# Fitting a nanobody to an acidic helix and an open strand

How do you hold on to a surface that is charged on one side and offers bare backbone on the other? Our target, an AsnC family transcriptional regulator from Bacillales, poses that problem. A helix presents Glu117, Asp121 and Glu124, followed by the polar Asn128 and Asn129. Beside it, a strand from Leu134 to Ile138 mixes hydrophobic side chains with groups that need hydrogen-bond partners.

The target sequence: MGDQVEGIDELDLKILSYLQDDGRMTFKEIAARIGVAERTVRLRVANLKEDGVLSIVGVVSPIKVGLKTMAAIQIVAEQQKIQQCINELMELDEVRFVSLTTGEYQILSEVCVRSQEELGDFVEQKLNNVTGILRMNIILELKIFKNKFNFIRE

Our starting nanobody: QVQLQESGGGLVQAGGSLRLSCAASGSTDNIFSMGWYRQAPGKLRELVAAINSSGKITYADSVKGRFTISRDNAKNTVYLQMNSLKAEDTAVYYCNAIRQEGNEFDFYWGQGTQVTVSS

Folding the sequences together gives this model.
Amino acid sequence: MGDQVEGIDELDLKILSYLQDDGRMTFKEIAARIGVAERTVRLRVANLKEDGVLSIVGVVSPIKVGLKTMAAIQIVAEQQKIQQCINELMELDEVRFVSLTTGEYQILSEVCVRSQEELGDFVEQKLNNVTGILRMNIILELKIFKNKFNFIRE
Amino acid sequence: QVQLQESGGGLVQAGGSLRLSCAASGSTDNIFSMGWYRQAPGKLRELVAAINSSGKITYADSVKGRFTISRDNAKNTVYLQMNSLKAEDTAVYYCNAIRQEGNEFDFYWGQGTQVTVSS
């Protein structure tokens, strides 16, 4: 089957669908389910990984490892320092997500820490050192009902 | 809006003392934290000491036992008493305030004051 997405065809999507549900599924099993040679699956997965489309990793529950406080942080940054602010945020271990946004705020970030006290310390000691932050809005995530990485829909 | 005015920097010999002051003016009624940061040439700005609204004090390990932060709420002023100064303490010292209203945090910085420790 030809192009359905830039550089990704229908066979690639089927392979991705299986691996997003079970990253340990063997190439032999995937090949059998799709009806292609195992070598074909191996080559496609290698290309998908090389191109950055697929990453196979273990996903850890933050709560179960003691990171019980999650917060979204909306940031107003100095116009000329937005990229520097982003780069510095990306280096902080507590920060799991950084994006450039439209609207009132220029940056949306998400942090994961052990407690509300640790969040306060993080703001006071680390965020305060990030270049260009003028204002931020911190939104505690009280309960998380859905947090999935399944982008290939069946 | 908060304005910060630092004073007390200067040249001092190693082993000496300096006392930095930072006076806050404007909307000072919701200050979450006030503190001191420093930046030496070619280095990142680092926390020196901070005091929050509940009175919790934090010091960098490199200054514990030598520096003391204190606050005078009547004057909206924080002080940094720096004793037993070392050459490594040479830096521009910046006063910082974080104002909190609800979920919103606003960051304010002074212009900085130079501290130079000579041998």

Numbering runs sequentially along each chain, with no antibody scheme. All structures are modeled, and every binding outcome is a prediction from them, not a measurement.

Initially, the binder's CDR1 and CDR2 loops and framework face the helix, while CDR3 pairs with the strand. Each design mutates the best so far, which we call the reference. Mutations are always in the binder.

## Phenylalanine 107 to tryptophan

We begin in CDR3 with phenylalanine 107 to tryptophan, and predicted binding is weaker. Phe107 rests against the target's Asn128, Ile133 and Met136 and makes a backbone hydrogen bond with Leu134. Tryptophan yields no reliable pose, so crowding is only a guess.

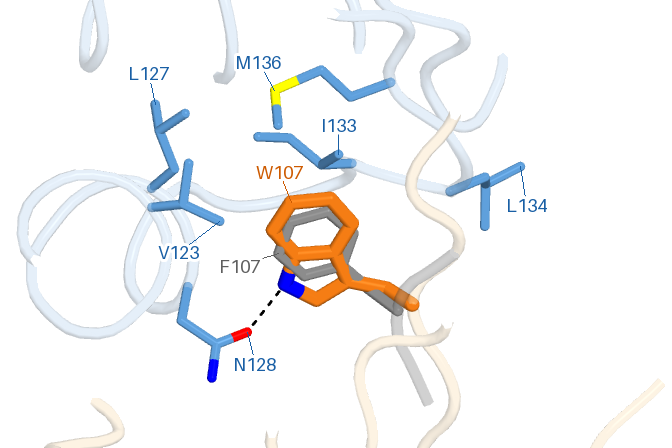
Phenylalanine 107 (gray) to tryptophan (orange), with target residues including Asn128, Ile133 and Met136 in blue. Only one of the repeated predictions is pictured each time, with dashes for its possible hydrogen bonds; the text goes by what most predictions agree on, which may be fewer bonds.

## Asparagine 103 to leucine

With asparagine 103 to leucine, also in CDR3, the design ranks worse. Asn103 touches the target's Ile138 and pairs with its backbone. The model cannot place the leucine version confidently, leaving no contacts to explain the loss.

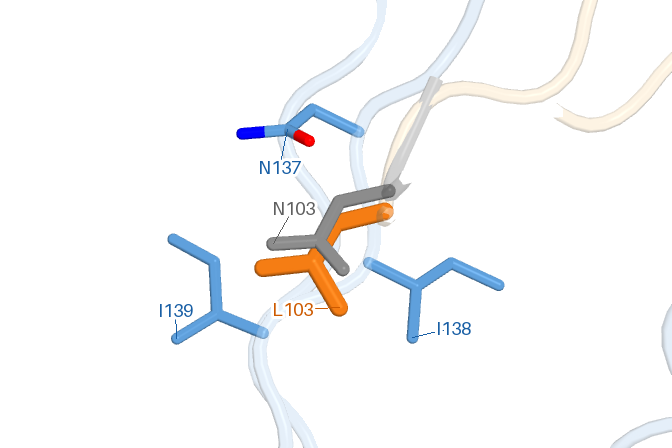
Asparagine 103 to leucine, beside target Asn137, Ile138 and Ile139.

## Isoleucine 98 to phenylalanine

Computed binding goes down with isoleucine 98 to phenylalanine. This CDR3 isoleucine leans on the target's Asn128. A ring may fit poorly there, though the pose is too uncertain to tell.

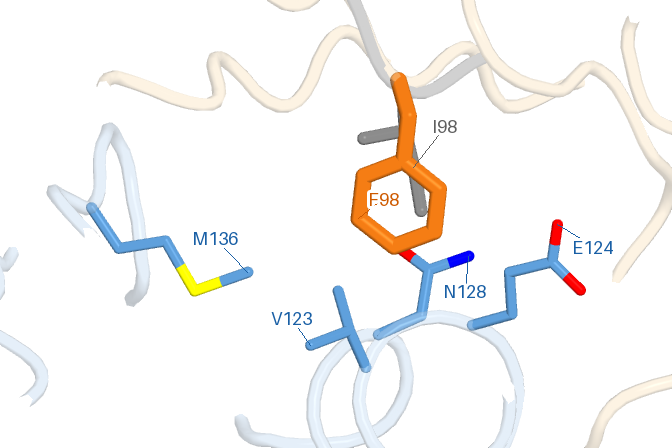
Isoleucine 98 to phenylalanine, near target Glu124 and Asn128.

## Asparagine 103 to serine

Asparagine 103 to serine is predicted to bind better and becomes the reference. Serine gives up packing against the target's Ile138, keeps the backbone pairing, and adds a hydrogen bond to Asn137. The binder's Phe107 also reaches target Leu127. A short hydroxyl side chain seems well matched to the neighboring amide, something leucine cannot offer.

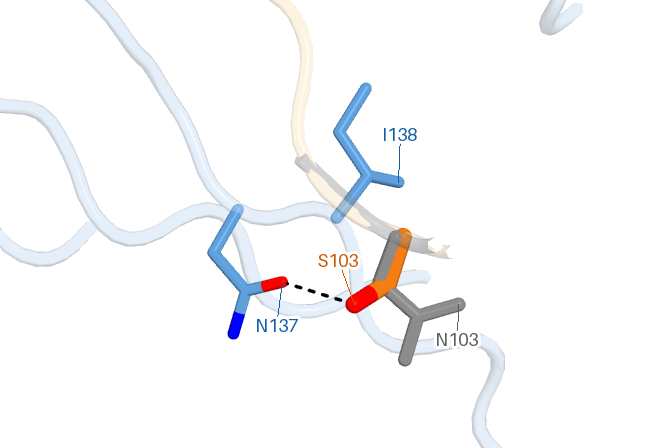
Asparagine 103 to serine, beside target Asn137 and Ile138.

## Phenylalanine 107 to leucine

Phenylalanine 107 to leucine ranks better, so we carry it forward. Leucine retains the target's Asn128, Ile133 and Met136 and the backbone bond to Leu134, but loses Leu127. The binder's Phe32 and Ala50 each lose a helix contact too. Added contacts cannot explain this gain; perhaps a smaller hydrophobic group simply sits more comfortably.

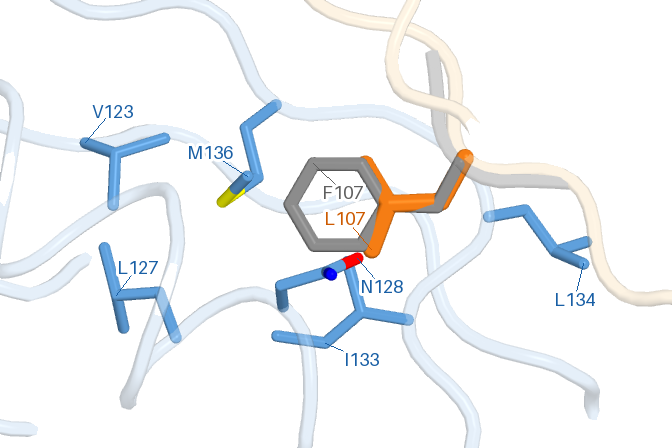
Phenylalanine 107 to leucine, among target Leu127, Asn128, Ile133 and Met136.

## Aspartate 106 to glutamate

Aspartate 106 to glutamate leaves computed binding about level, and the reference stays. In CDR3, Asp106 forms a salt bridge with the target's Arg135. The longer glutamate merely touches that arginine, and the binder's Phe105 slips off target Met136. Apparently this salt bridge contributes little.

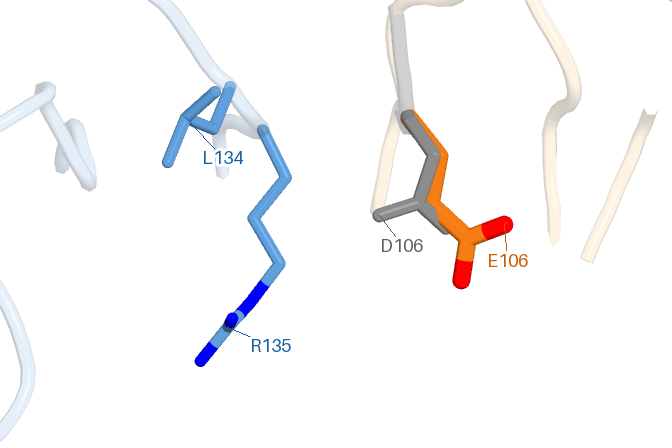
Aspartate 106 to glutamate, beside target Leu134 and Arg135.

## Phenylalanine 32 to tryptophan, asparagine 52 to phenylalanine, leucine 107 to phenylalanine

Now we combine phenylalanine 32 to tryptophan, asparagine 52 to phenylalanine and leucine 107 to phenylalanine. Predicted binding is far weaker. In CDR1, Trp32 adds the target's Val123 to its Glu124 contact. In CDR2, Phe52 replaces a hydrogen bond to Glu124 with packing alone. Phe107 trades contact with Asn128 for Leu134, and framework hydrogen bonds rearrange. Covering a carboxylate with a nonpolar ring could be costly, but we cannot separate the three effects.

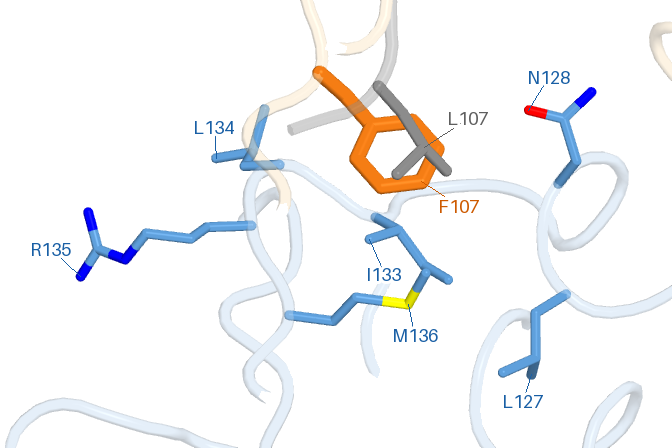
Leucine 107 to phenylalanine, near target Asn128, Ile133, Leu134 and Met136.

## Phenylalanine 32 to tryptophan, asparagine 52 to arginine, aspartate 106 to threonine

Take phenylalanine 32 to tryptophan, asparagine 52 to arginine and aspartate 106 to threonine together, and computed binding goes up. All three enter the reference. Trp32 spreads over the target's Gly120, Val123 and Glu124. Where asparagine hydrogen-bonded to Glu124, Arg52 makes salt bridges with both Asp121 and Glu124 and a hydrogen bond to the Gly120 backbone. Thr106 gives up the Arg135 salt bridge and only grazes the strand. Positive charge plausibly suits the acidic helix, although the gain belongs to the trio.

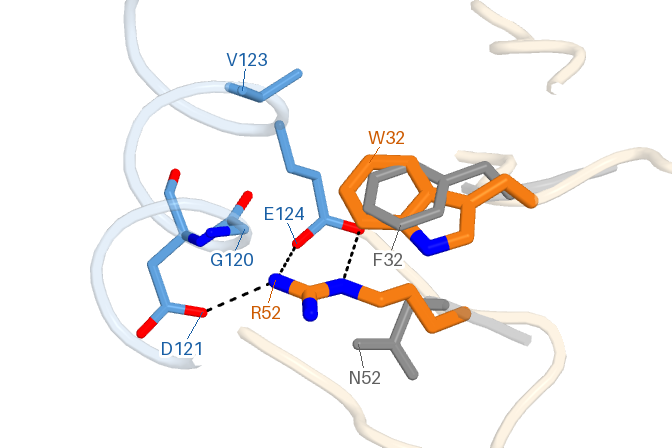
Asparagine 52 to arginine and phenylalanine 32 to tryptophan, against target Gly120, Asp121, Val123 and Glu124.

## Phenylalanine 105 to isoleucine

Phenylalanine 105 to isoleucine, in CDR3, is less likely to bind, by the model. Isoleucine preserves the backbone bond to the target's Met136 and the contact with Ile138, and even adds packing against Met136. However, the binder's Trp32 loses Val123 and Arg52 stops packing against Gly120. The ring may help seat the neighboring loops.

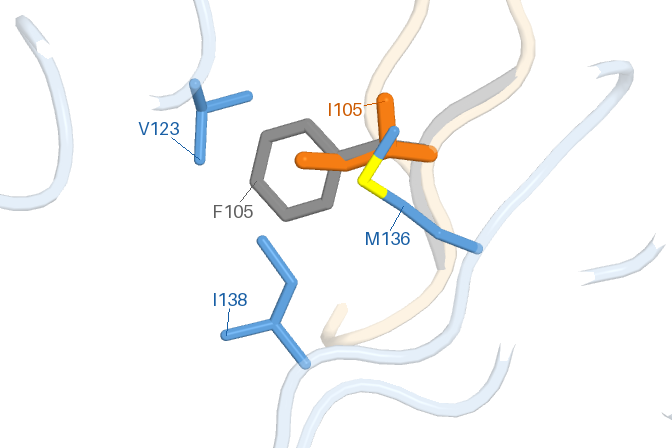
Phenylalanine 105 to isoleucine, near target Val123, Met136 and Ile138.

## Methionine 34 to arginine, arginine 52 to glycine, serine 103 to asparagine

The combination of methionine 34 to arginine, arginine 52 to glycine and serine 103 to asparagine ranks worse. Position 34, in CDR1, has no consistent target contact either way. Gly52 forfeits both salt bridges, and Asn103 loses the hydrogen bond to the target's Asn137. The binder's Ser53 picks up bonds to Glu124 as Ser33 drops one. The missing arginine at 52 is a likely contributor, though not isolated here.

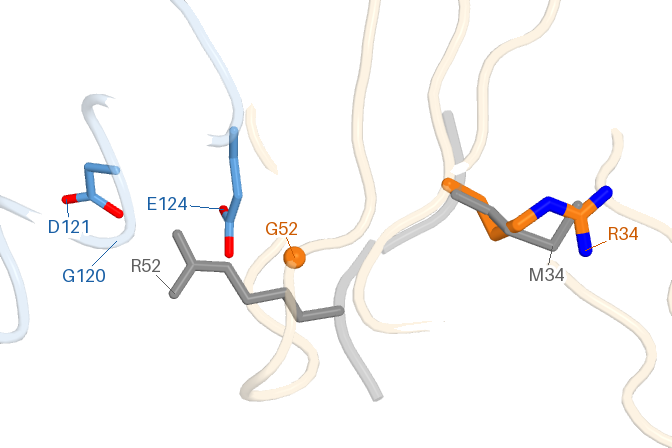
Arginine 52 to glycine and methionine 34 to arginine, with target Gly120, Asp121 and Glu124.

## Arginine 52 to tyrosine

Computed binding goes down sharply with arginine 52 to tyrosine. Tyrosine lies against the target's Glu124 and hydrogen-bonds to its backbone, but cannot replace arginine's salt bridges. The binder's Ser33 also loses Glu124, although Lys56 gains a salt bridge to it. A neutral ring probably both removes attraction and disturbs its neighbors.

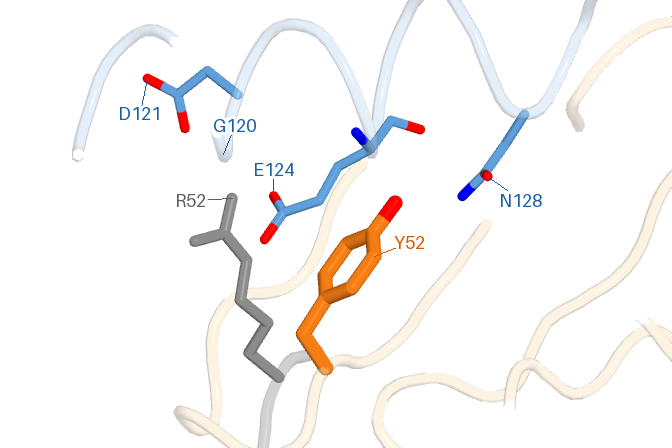
Arginine 52 to tyrosine, near target Gly120, Asp121 and Glu124.

## Lysine 56 to arginine

Lysine 56 to arginine, in CDR2, ranks about the same, so we keep lysine. Both form salt bridges with the target's Glu117 and Asp121. Arginine adds packing against Glu117, while the binder's Arg52 loses its bond to the Gly120 backbone. Either positive group appears to serve.

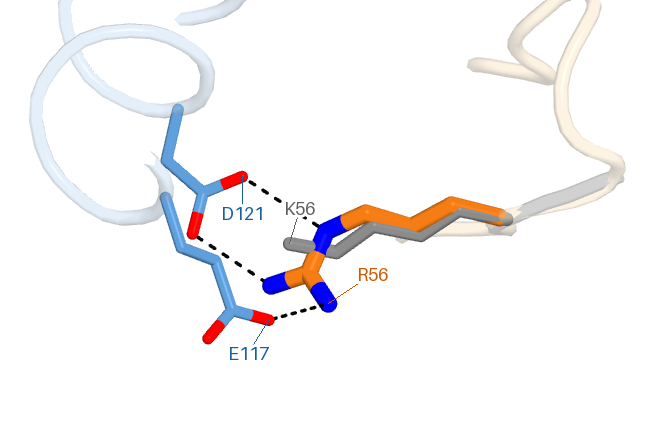
Lysine 56 to arginine, facing target Glu117 and Asp121.

## Tryptophan 32 to tyrosine

After tryptophan 32 to tyrosine, predicted binding is weaker. Tryptophan spans the target's Gly120, Val123 and Glu124, whereas tyrosine just brushes Gly120. Because glycine has no side chain, it leaves a flat patch of helix that the broader ring probably covers better.

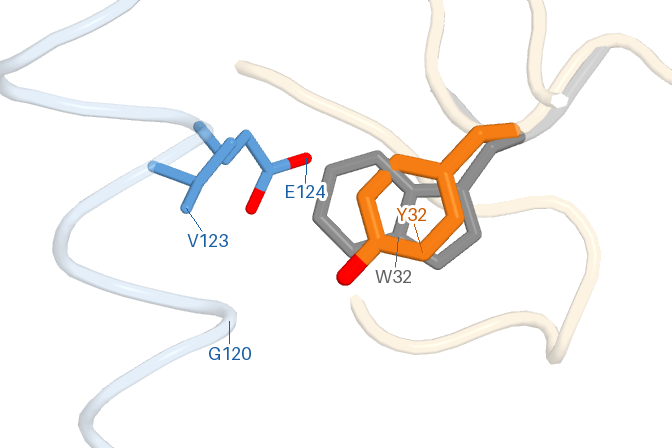
Tryptophan 32 to tyrosine, over target Gly120, Val123 and Glu124.

## Serine 33 to glycine, glutamate 104 to glycine, leucine 107 to asparagine

Serine 33 to glycine, glutamate 104 to glycine and leucine 107 to asparagine together rank far worse. Gly33, in CDR1, loses the hydrogen bond to the target's Glu124. Gly104, in CDR3, loses a salt bridge with Arg135 and a hydrogen bond to Tyr105. Asn107 hydrogen-bonds to Asn128 but leaves Ile133, and its backbone partner switches from Leu134 to Met136. The whole pose shifts, perhaps because several anchors go at once.

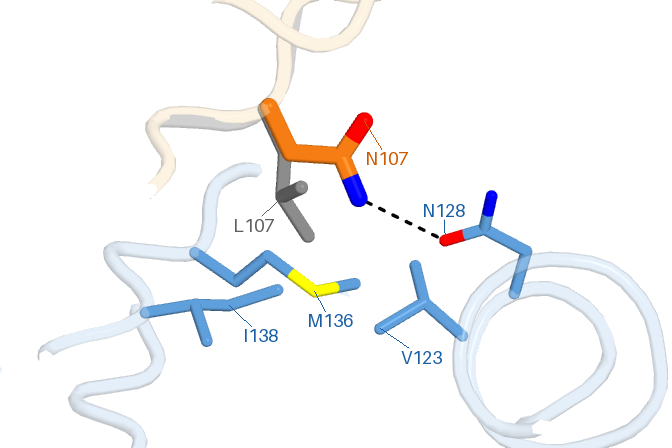
Leucine 107 to asparagine, with the old binder laid onto the new pose, near target Asn128, Met136 and Ile138.

## Isoleucine 98 to histidine

Isoleucine 98 to histidine is predicted to bind much worse. Histidine keeps the contact with the target's Asn128 and adds a hydrogen bond to it. Elsewhere, the binder's Trp32 loses Val123, Arg45 loses a hydrogen bond to Asn129, and the binder's Glu104 comes close to the target's own Glu104, a like charge. As with phenylalanine, a ring here may unsettle the interface.

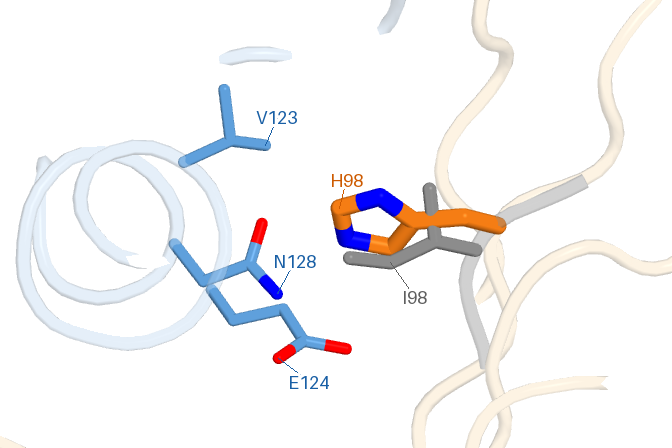
Isoleucine 98 to histidine, near target Val123, Glu124 and Asn128.

## Arginine 52 to aspartate

With arginine 52 to aspartate, the design is less likely to bind, by the model. The salt bridges vanish, and a negative charge now sits near the target's Glu124. Repulsion is a reasonable explanation, yet tyrosine costs more, so shape probably matters alongside charge.

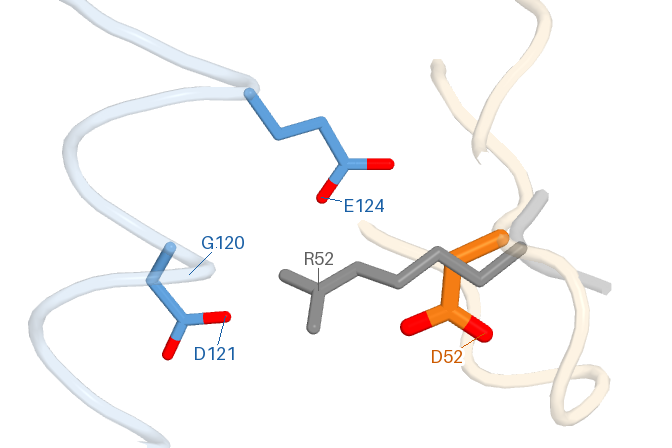
Arginine 52 to aspartate, near target Gly120, Asp121 and Glu124.

## Tryptophan 32 to tyrosine, serine 33 to tyrosine, serine 103 to valine

Computed binding goes down with tryptophan 32 to tyrosine, serine 33 to tyrosine and serine 103 to valine. Tyr32 keeps only the target's Glu124. Tyr33 and Val103 touch Glu124 and Asn137, respectively, without the serines' hydrogen bonds. Tyrosine at 32 already ranks worse alone, so we cannot say what the serine mutations add.

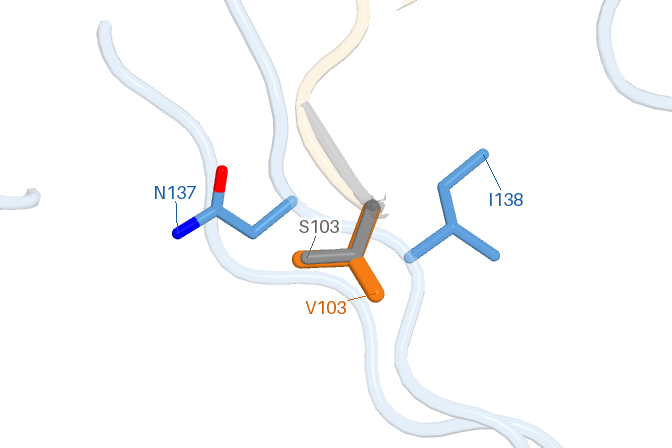
Serine 103 to valine, beside target Asn137 and Ile138.

## What this target wants

The best design carries Trp32, Arg52, Ser103, Thr106 and Leu107. It ranks far better than the start, and its predicted interface is confident.

Its sequence: QVQLQESGGGLVQAGGSLRLSCAASGSTDNIWSMGWYRQAPGKLRELVAAIRSSGKITYADSVKGRFTISRDNAKNTVYLQMNSLKAEDTAVYYCNAIRQEGSEFTLYWGQGTQVTVSS

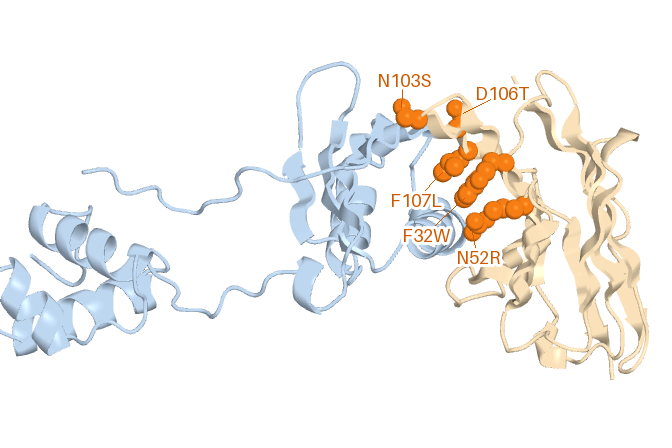
The final complex, with target in pale blue, binder in pale orange and changed side chains as orange spheres.

Along the acidic helix, the predictions favor arginine at binder position 52, lysine or arginine at 56, and a broad tryptophan at 32. Ser33 supplies a hydrogen bond to the target's Glu124, while the framework's Tyr37 and Arg45, never mutated here, hold Asn128 and Asn129.

Along the strand, they favor backbone pairing through binder positions 103, 105 and 107, with a small hydroxyl at 103, phenylalanine at 105 and a medium hydrophobic side chain at 107. The binder's Glu104 pairs with target Arg135, and a second acid at 106 appears dispensable.

They disfavor rings in place of Ile98, aromatic or acidic residues at 52, leucine at 103 and tryptophan at 107. In these models, one extra hydrogen bond is no assurance of stronger predicted binding, so check what each mutation does to its neighbors.